Reading a nanobody interface with a Clostridium ACT domain-containing protein

The target is an ACT domain-containing protein from Clostridium, possibly just one domain of it: MEKVVNVNFNQGMDSMVRVLNYLRRKEIDVKSVNMEKVNGNDITVSISFHESVSEDKILSHFRKLYDVKDIQMM

The starting binder is a 118-residue nanobody: QVQLVESGGGLVQAGGSLRLSCVVSGSTFSTNIMGWYRQAPGKQRELVAAIASNGNAGYVDSVKGRFTISKDNAKKTVYLQMNSLKPEDTADYFCNLFDLSSYNGQVWGQGTQVTVSS

Co-folded model of the target and the binder:
């Protein structure tokens, strides 16, 4: 079963792009990205990862990032 | 190589409608997140609408109820239907794609000008 996080970004789509590029550089495979809410700079996004990606690895990376305002495992 | 080509801009009177198109080449398309941005003279480029791989769409408050973003996966095309246009909507409109499988990440089109006269 894929792992899904719900992420709120600080600076809208620009923050989302920086985070996705970061994850790619760390070789963390992202399966898909779905937008839940877009309101100016307030953007909330659902990011799914392949089953093989560790939940602990996902959380540890996201919690360090300035661009991430809030994160919740689904 | 991913390329985006916008079309459908032009001059329209206030209250009118336009449909912008963005044709994507060189991408898997269906797994990407896409959006429309606009930039008025002397202003920063701003997000207008975005659509995710599952078809969920989001809009900024200033266009909600007037603009609709949609996509056609078979034609690899993203649309922006703009209704009830106002002079404030005058800007260059840019298609944007985030390619999850690409090193570059974001791809931008050249833009299409929309001018709304009163």
């Amino acid at each position: 079963m894929e792992k899904v996080v719900n992420v709120n970004f600080n600076q809208g789509m620009d923050s989302m792009v920086r985070v996705l590029n970061y994850l790619r550089r760390k070789e963390i495979d992202v399966k898909s990205v779905n937008m839940e809410k877009v309101n100016g700079n307030d953007i909330t996004v659902s990011i799914s990862f392949h089953e093989s990606v560790s939940e602990d690895k996902i959380l540890s990376h996201f919690r360090k990032l300035y661009d991430v305002k809030d994160i919740q495992m689904m | 190589q991913v390329q985006l080509v916008e079309s459908g801009g032009g001059l329209v009177q206030a209250g009118g409608s336009l449909r912008l198109s963005c044709v994507v080449s060189g991408s898997t398309f269906s797994t990407n997140i896409m959006g429309w941005y606009r930039q008025a003279p002397g202003k920063q480029r701003e997000l207008v609408a975005a659509i995710a791989s599952n078809g969920n769409a989001g809009y900024v408050d200033s266009v909600k109820g007037r603009f609709t973003i949609s996509k056609d996966n078979a034609k690899k095309t993203v649309y922006l239907q703009m209704n009830s246009l106002k002079p404030e909507d005058t800007a260059d409109y840019f298609c944007n794609l985030f390619d999850l499988s690409s090193y570059n990440g974001q791809v931008w089109g050249q833009g299409t000008q929309v001018t709304v006269s009163s």

Residues are numbered sequentially along each chain, not by an antibody scheme. All structures here are modelled, so every effect on binding is a prediction, not a measurement.

The starting design lies across a helix and a strand of the target. Binder I33, Y37 and L47 gather around target M13, while binder F98 and Q106 meet the helix at V17. In CDR2, A50, A52 and N54 cover target strand residues N34 and M35. In CDR3, L100 rests on target S32 and V33, and the Y103 backbone hydrogen-bonds to target R24. Each trial edits the best design so far, called the parent.

1. Problem: Binder N54, in CDR2, lies against target N34. What does N54W do? Solution: The predicted effect is negative. The model finds no reliable pose, so the new contacts are unknown. A bulky indole may fit poorly beside this polar strand residue.

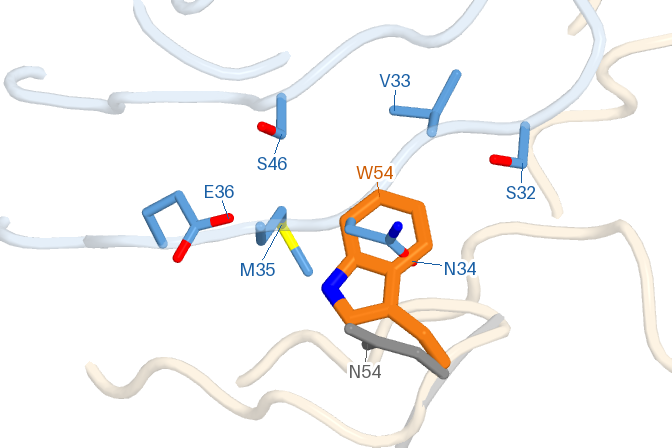
N54W overlaid on the parent's pose near target N34, M35 and E36, with the old side chain gray, the new one orange and target residues blue. Only one of the repeated predictions is pictured each time, with dashes for its possible hydrogen bonds; the description keeps to bonds found in a majority of the models.

2. Problem: In CDR2, G58 grazes target V38, and Y59 grazes V38 and N39. How does G58F/Y59V fare? Solution: It is a poorer predicted binder, with no dependable placement. Adding a ring at one position and removing one next door leaves the cause unresolved.

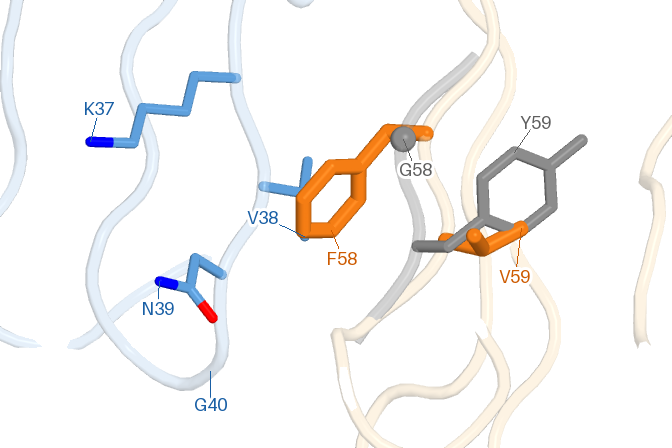
G58F/Y59V overlaid on the parent's pose beside target V38, N39 and G40.

3. Problem: Binder G58 hardly reaches target V38, and L100 rests on target S32 and V33. What follows from G58W/L100F? Solution: The pair is predicted to be advantageous and becomes the parent. W58 packs against target M13, V38 and I43 and hydrogen-bonds to the G40 backbone, while F100 meets target L20, R24, V30 and V33. The pose shifts: binder N54 and N56 gain hydrogen bonds to the target M35 backbone, and Y37 and Q106 lose their helix contacts. Both rings plausibly bury more nonpolar surface, but this trial cannot divide the credit.

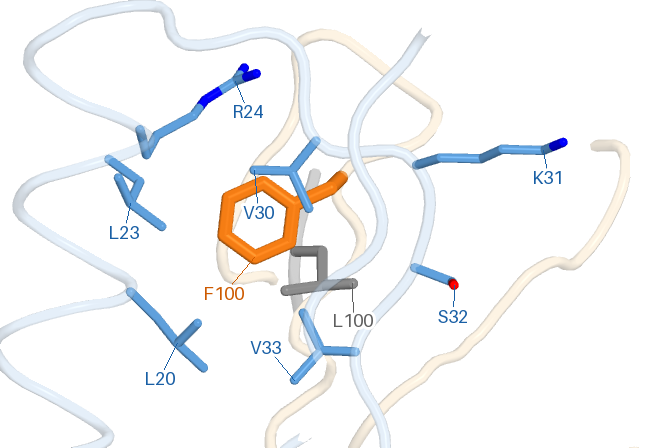
L100F with target L20, R24, V30 and V33.

4. Problem: Binder N56 packs on target M35 and bonds to its backbone, while F98 covers target L20 and N21. What about N56S/F98I? Solution: The variant is less likely to bind, by the model, and its pose is uncertain. Serine may be too short for the backbone bond, or branched isoleucine may sit badly against the helix.

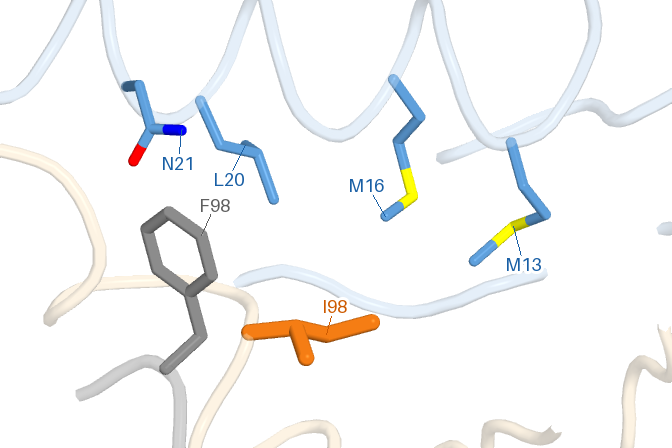
F98I overlaid on the parent's pose near target M16, L20 and N21.

5. Problem: Binder N54 bonds to the target M35 backbone, and N104 in CDR3 brushes target R24. How does N54D/N104D compare? Solution: It is predicted to be severely damaging, and no convincing pose emerges. Aspartate cannot donate a side-chain hydrogen bond as asparagine does, and nearby target E36 could repel it. A contribution from N104D cannot be excluded.

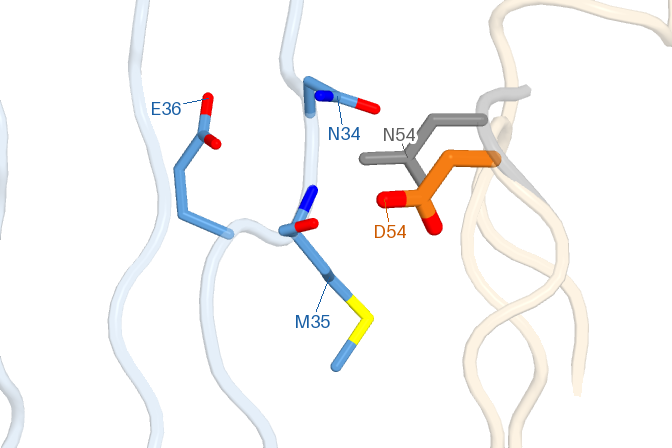
N54D beside target N34, M35 and E36.

6. Problem: Binder N32, in CDR1, has no consistent contact with the target. What happens with N32R? Solution: The predicted effect is negative, and the binder has no settled position. The contacts do not explain this, although a positive charge near target K31 could be unwelcome.

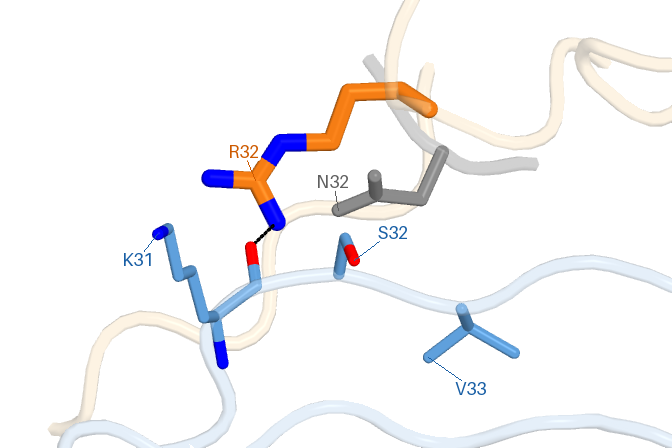
N32R near target K31, S32 and V33.

7. Problem: Binder W58 touches target M13, V38 and I43 and bonds to the G40 backbone. What is the effect of W58L? Solution: The result is a poorer predicted binder that the model cannot place reliably. Leucine stays hydrophobic, but it probably spans less of this patch, and its side chain has no hydrogen-bond donor.

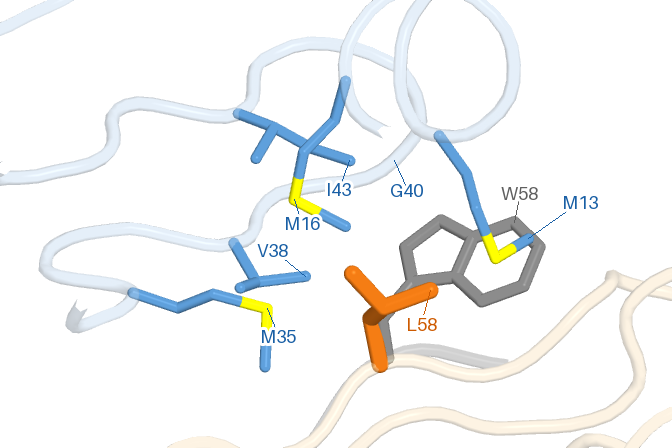
W58L among target M13, V38, G40 and I43.

8. Problem: Binder I33 packs on target M16 and V33, W58 on the patch around V38, and F98 on L20 and N21, while Y103 skims R24. How does I33L/W58D/F98L/Y103S fare? Solution: It is far less likely to bind, by the model, with no trustworthy pose. A carboxylate on the nonpolar patch is a reasonable suspect, but four simultaneous edits prevent a verdict on any one.

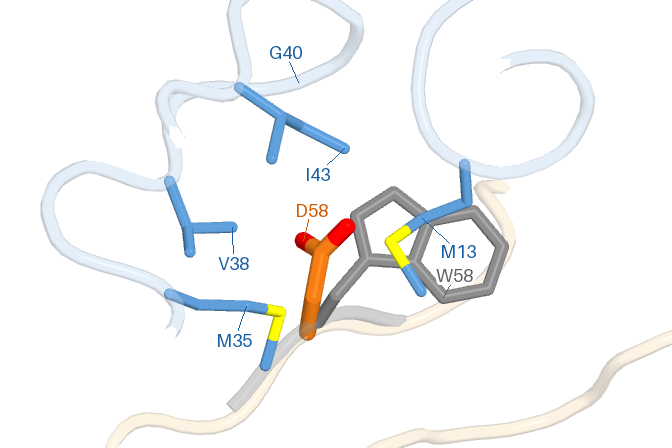
W58D overlaid on the parent's pose near target M13, V38 and I43.

9. Problem: Binder W58 contacts target M13, V38, G40 and I43, and F100 contacts target L20, R24, V30 and V33. What comes of W58F/F100L? Solution: The predicted effect is strongly negative, and the placement becomes unreliable. Both side chains shrink and the indole NH disappears. Leucine at 100 was compatible with the starting pose, which tentatively points to position 58.

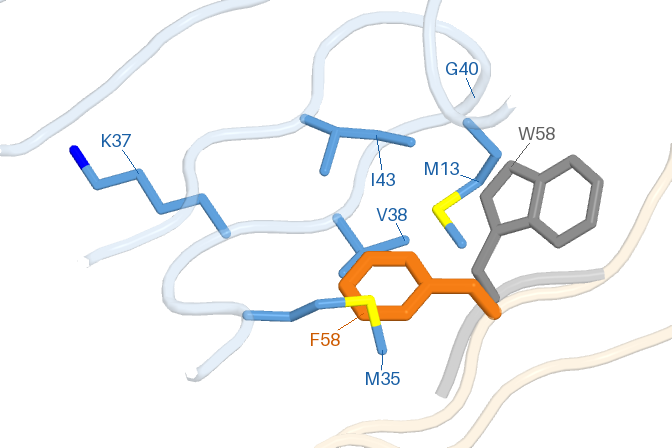
W58F overlaid on the parent's pose near target M13, V38, G40 and I43.

10. Problem: Binder A52, in CDR2, sits against target N34 and M35. What does A52T do? Solution: It gives a better predicted binder and is carried forward. T52 keeps those contacts, adds target V33 and hydrogen-bonds to the M35 backbone. Binder S53 gains a backbone bond to target N34, although I33 loosens from target M16 and S102 loses its bond to R24. Threonine seems to suit this strand by supplying both a hydroxyl for bonding and a methyl for packing.

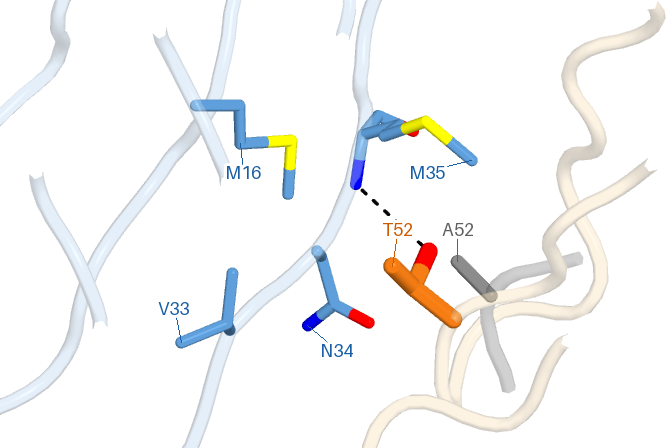
A52T against target V33, N34 and M35.

11. Problem: Binder N56 packs and hydrogen-bonds at target M35, and G105 in CDR3 lightly touches target R24. How does N56D/G105E compare? Solution: The pair is predicted to be very damaging and yields no credible pose. As at position 54, an amide donor becomes an acid near target E36. Replacing glycine could also strain CDR3, so the cause remains open.

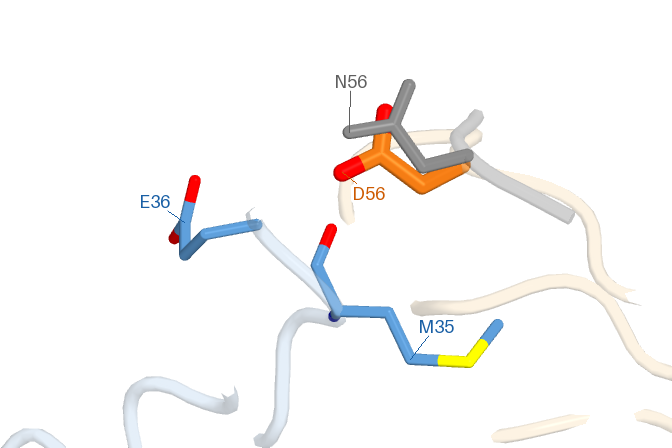
N56D overlaid on the parent's pose beside target M35 and E36.

12. Problem: Binder I33 now just grazes target M16 and L20. F98 covers target V17, L20 and N21, F100 covers L20, V30 and V33, and the Y103 backbone bonds to R24. What follows from I33F/F98L/F100L/Y103P? Solution: The predicted effect is positive, making this the new parent. F33 spreads over target M13, M16, V17 and L20. L98 retains L20 and N21, and L100 keeps the partners F100 had. P103 preserves the R24 bond and adds packing on target E27. A ring in CDR1 may cover the helix better while proline steadies CDR3, but no edit is isolated.

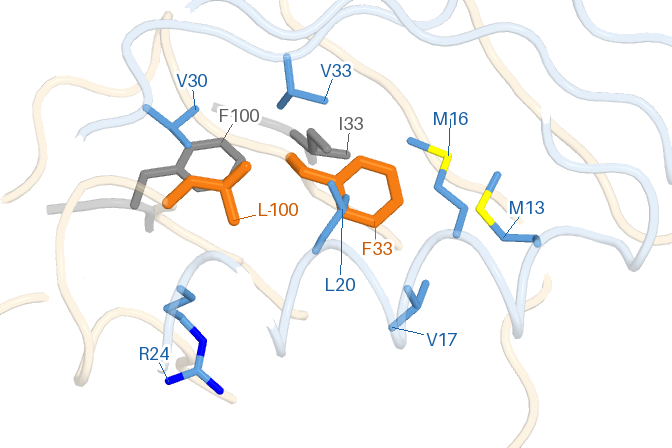
F100L and I33F with target M13, M16, V17, L20, V30 and V33.

13. Problem: Binder L100 nestles against target L20, V30 and V33. What happens with L100V? Solution: The variant is a much poorer predicted binder. V100 touches the same residues, so the contacts alone do not explain the drop. Shorter, beta-branched valine may fill the space less well than leucine or phenylalanine.

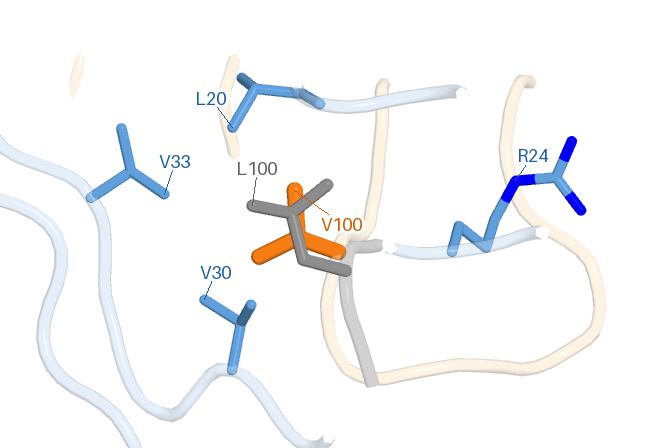
L100V with target L20, R24, V30 and V33.

14. Problem: In this parent, binder W58 lies on target M13, M35 and V38. What does W58F do by itself? Solution: Binding is far less likely, by the model, and no firm pose remains. An aromatic ring alone is evidently insufficient. The G40 bond is not evident in this parent, so the indole's size and shape probably matter beyond its NH.

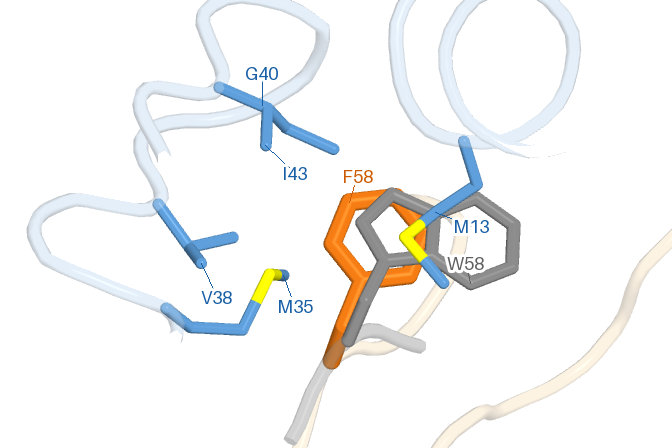
W58F among target M13, M35, V38 and I43.

15. Problem: The backbone of binder S53 bonds to target N34, and W58 rests on target M13, M35 and V38. How does S53R/W58F fare? Solution: The predicted effect is strongly negative, again without a dependable pose. W58F alone does comparable harm, so this says little about R53 except that it offers no rescue.

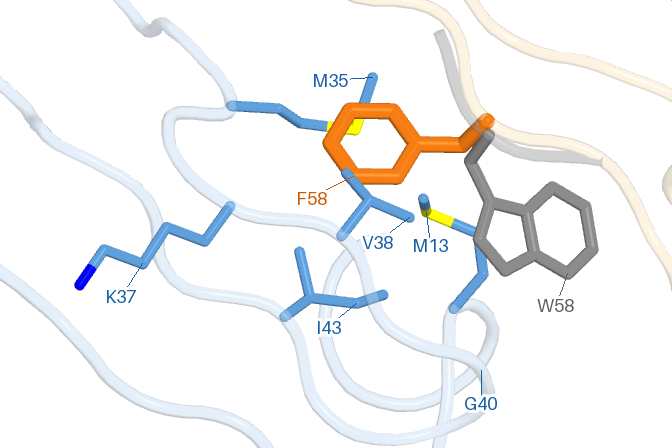
W58F overlaid on the parent's pose near target M13, M35 and V38.

16. Problem: Binder T52 packs along target V33, N34 and M35 and bonds to the M35 backbone. What is the effect of T52S? Solution: It is predicted to be highly damaging, leaving the pose uncertain. Serine keeps the hydroxyl, so threonine's methyl probably matters, through packing or by orienting that hydroxyl.

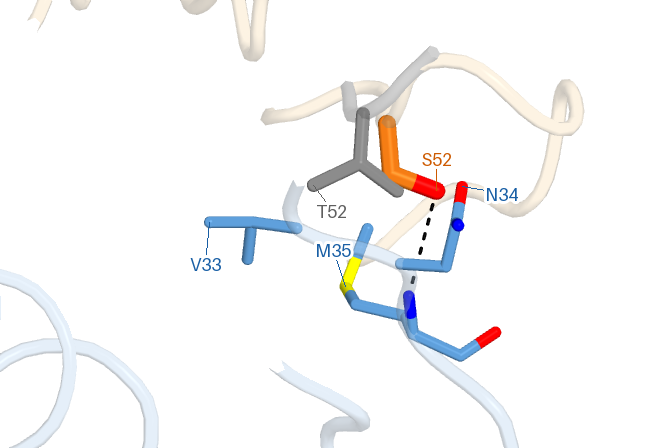
T52S beside target V33, N34 and M35.

17. Problem: In CDR1, T31 brushes target K31, and F33 covers target M13, M16, V17 and L20. What comes of T31W/F33L? Solution: The variant is a better predicted binder and is kept. W31 makes no steady target contact, and L33 touches only M13 and L20. Elsewhere, binder N32 meets target V33, W58 regains its G40 bond, and L100 trades target V33 for L23, while S53 loses its bond to N34. The interface may settle more comfortably, but the edited residues' own contacts do not explain the gain.

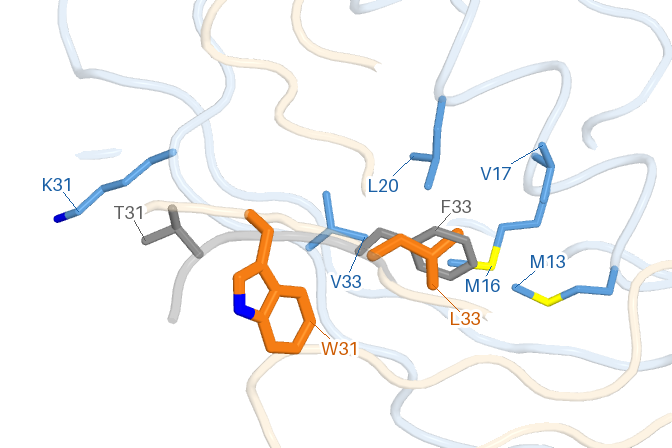
T31W/F33L with target M13, M16, V17, L20 and K31.

The best design overall comes from trial 17. It is a far better predicted binder than the start, has a confidently modelled interface, and carries T31W/I33L/A52T/G58W/F98L/Y103P: QVQLVESGGGLVQAGGSLRLSCVVSGSTFSWNLMGWYRQAPGKQRELVAAITSNGNAWYVDSVKGRFTISKDNAKKTVYLQMNSLKPEDTADYFCNLLDLSSPNGQVWGQGTQVTVSS

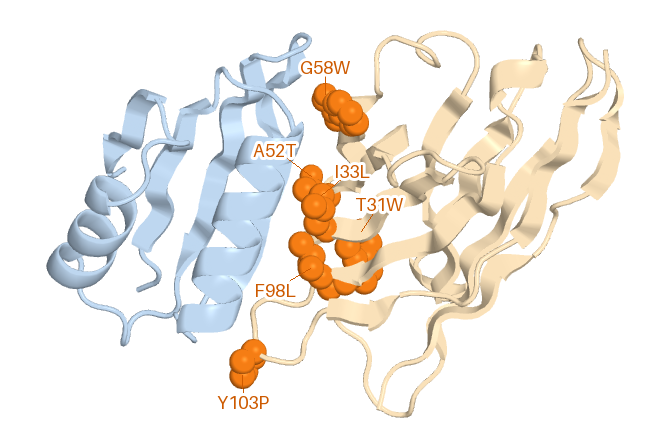
The whole final complex, with the target pale blue, the binder pale orange and side chains that differ from the start as orange spheres.

For this target, the predictions favor hydrophobic packing on either side of a hydrogen-bonded strand. On one side, binder position 58 needs tryptophan to span target M13, M35, V38 and I43 and reach the G40 backbone. On the other, position 100 suits leucine or phenylalanine against target L20 and V30. Between them, threonine at binder 52 and asparagines at 54 and 56 bond to the target M35 backbone. Nonpolar side chains at binder 33, 47 and 98 cover the helix, and P103 bonds through its backbone to target R24, though these choices are not tested singly.

The predictions argue against leucine or phenylalanine at binder 58, valine at 100, serine at 52, tryptophan at 54 and arginine at 32. Acids at 54, 56 and 58 also look unfavorable, with the caveat that each appears only alongside other edits.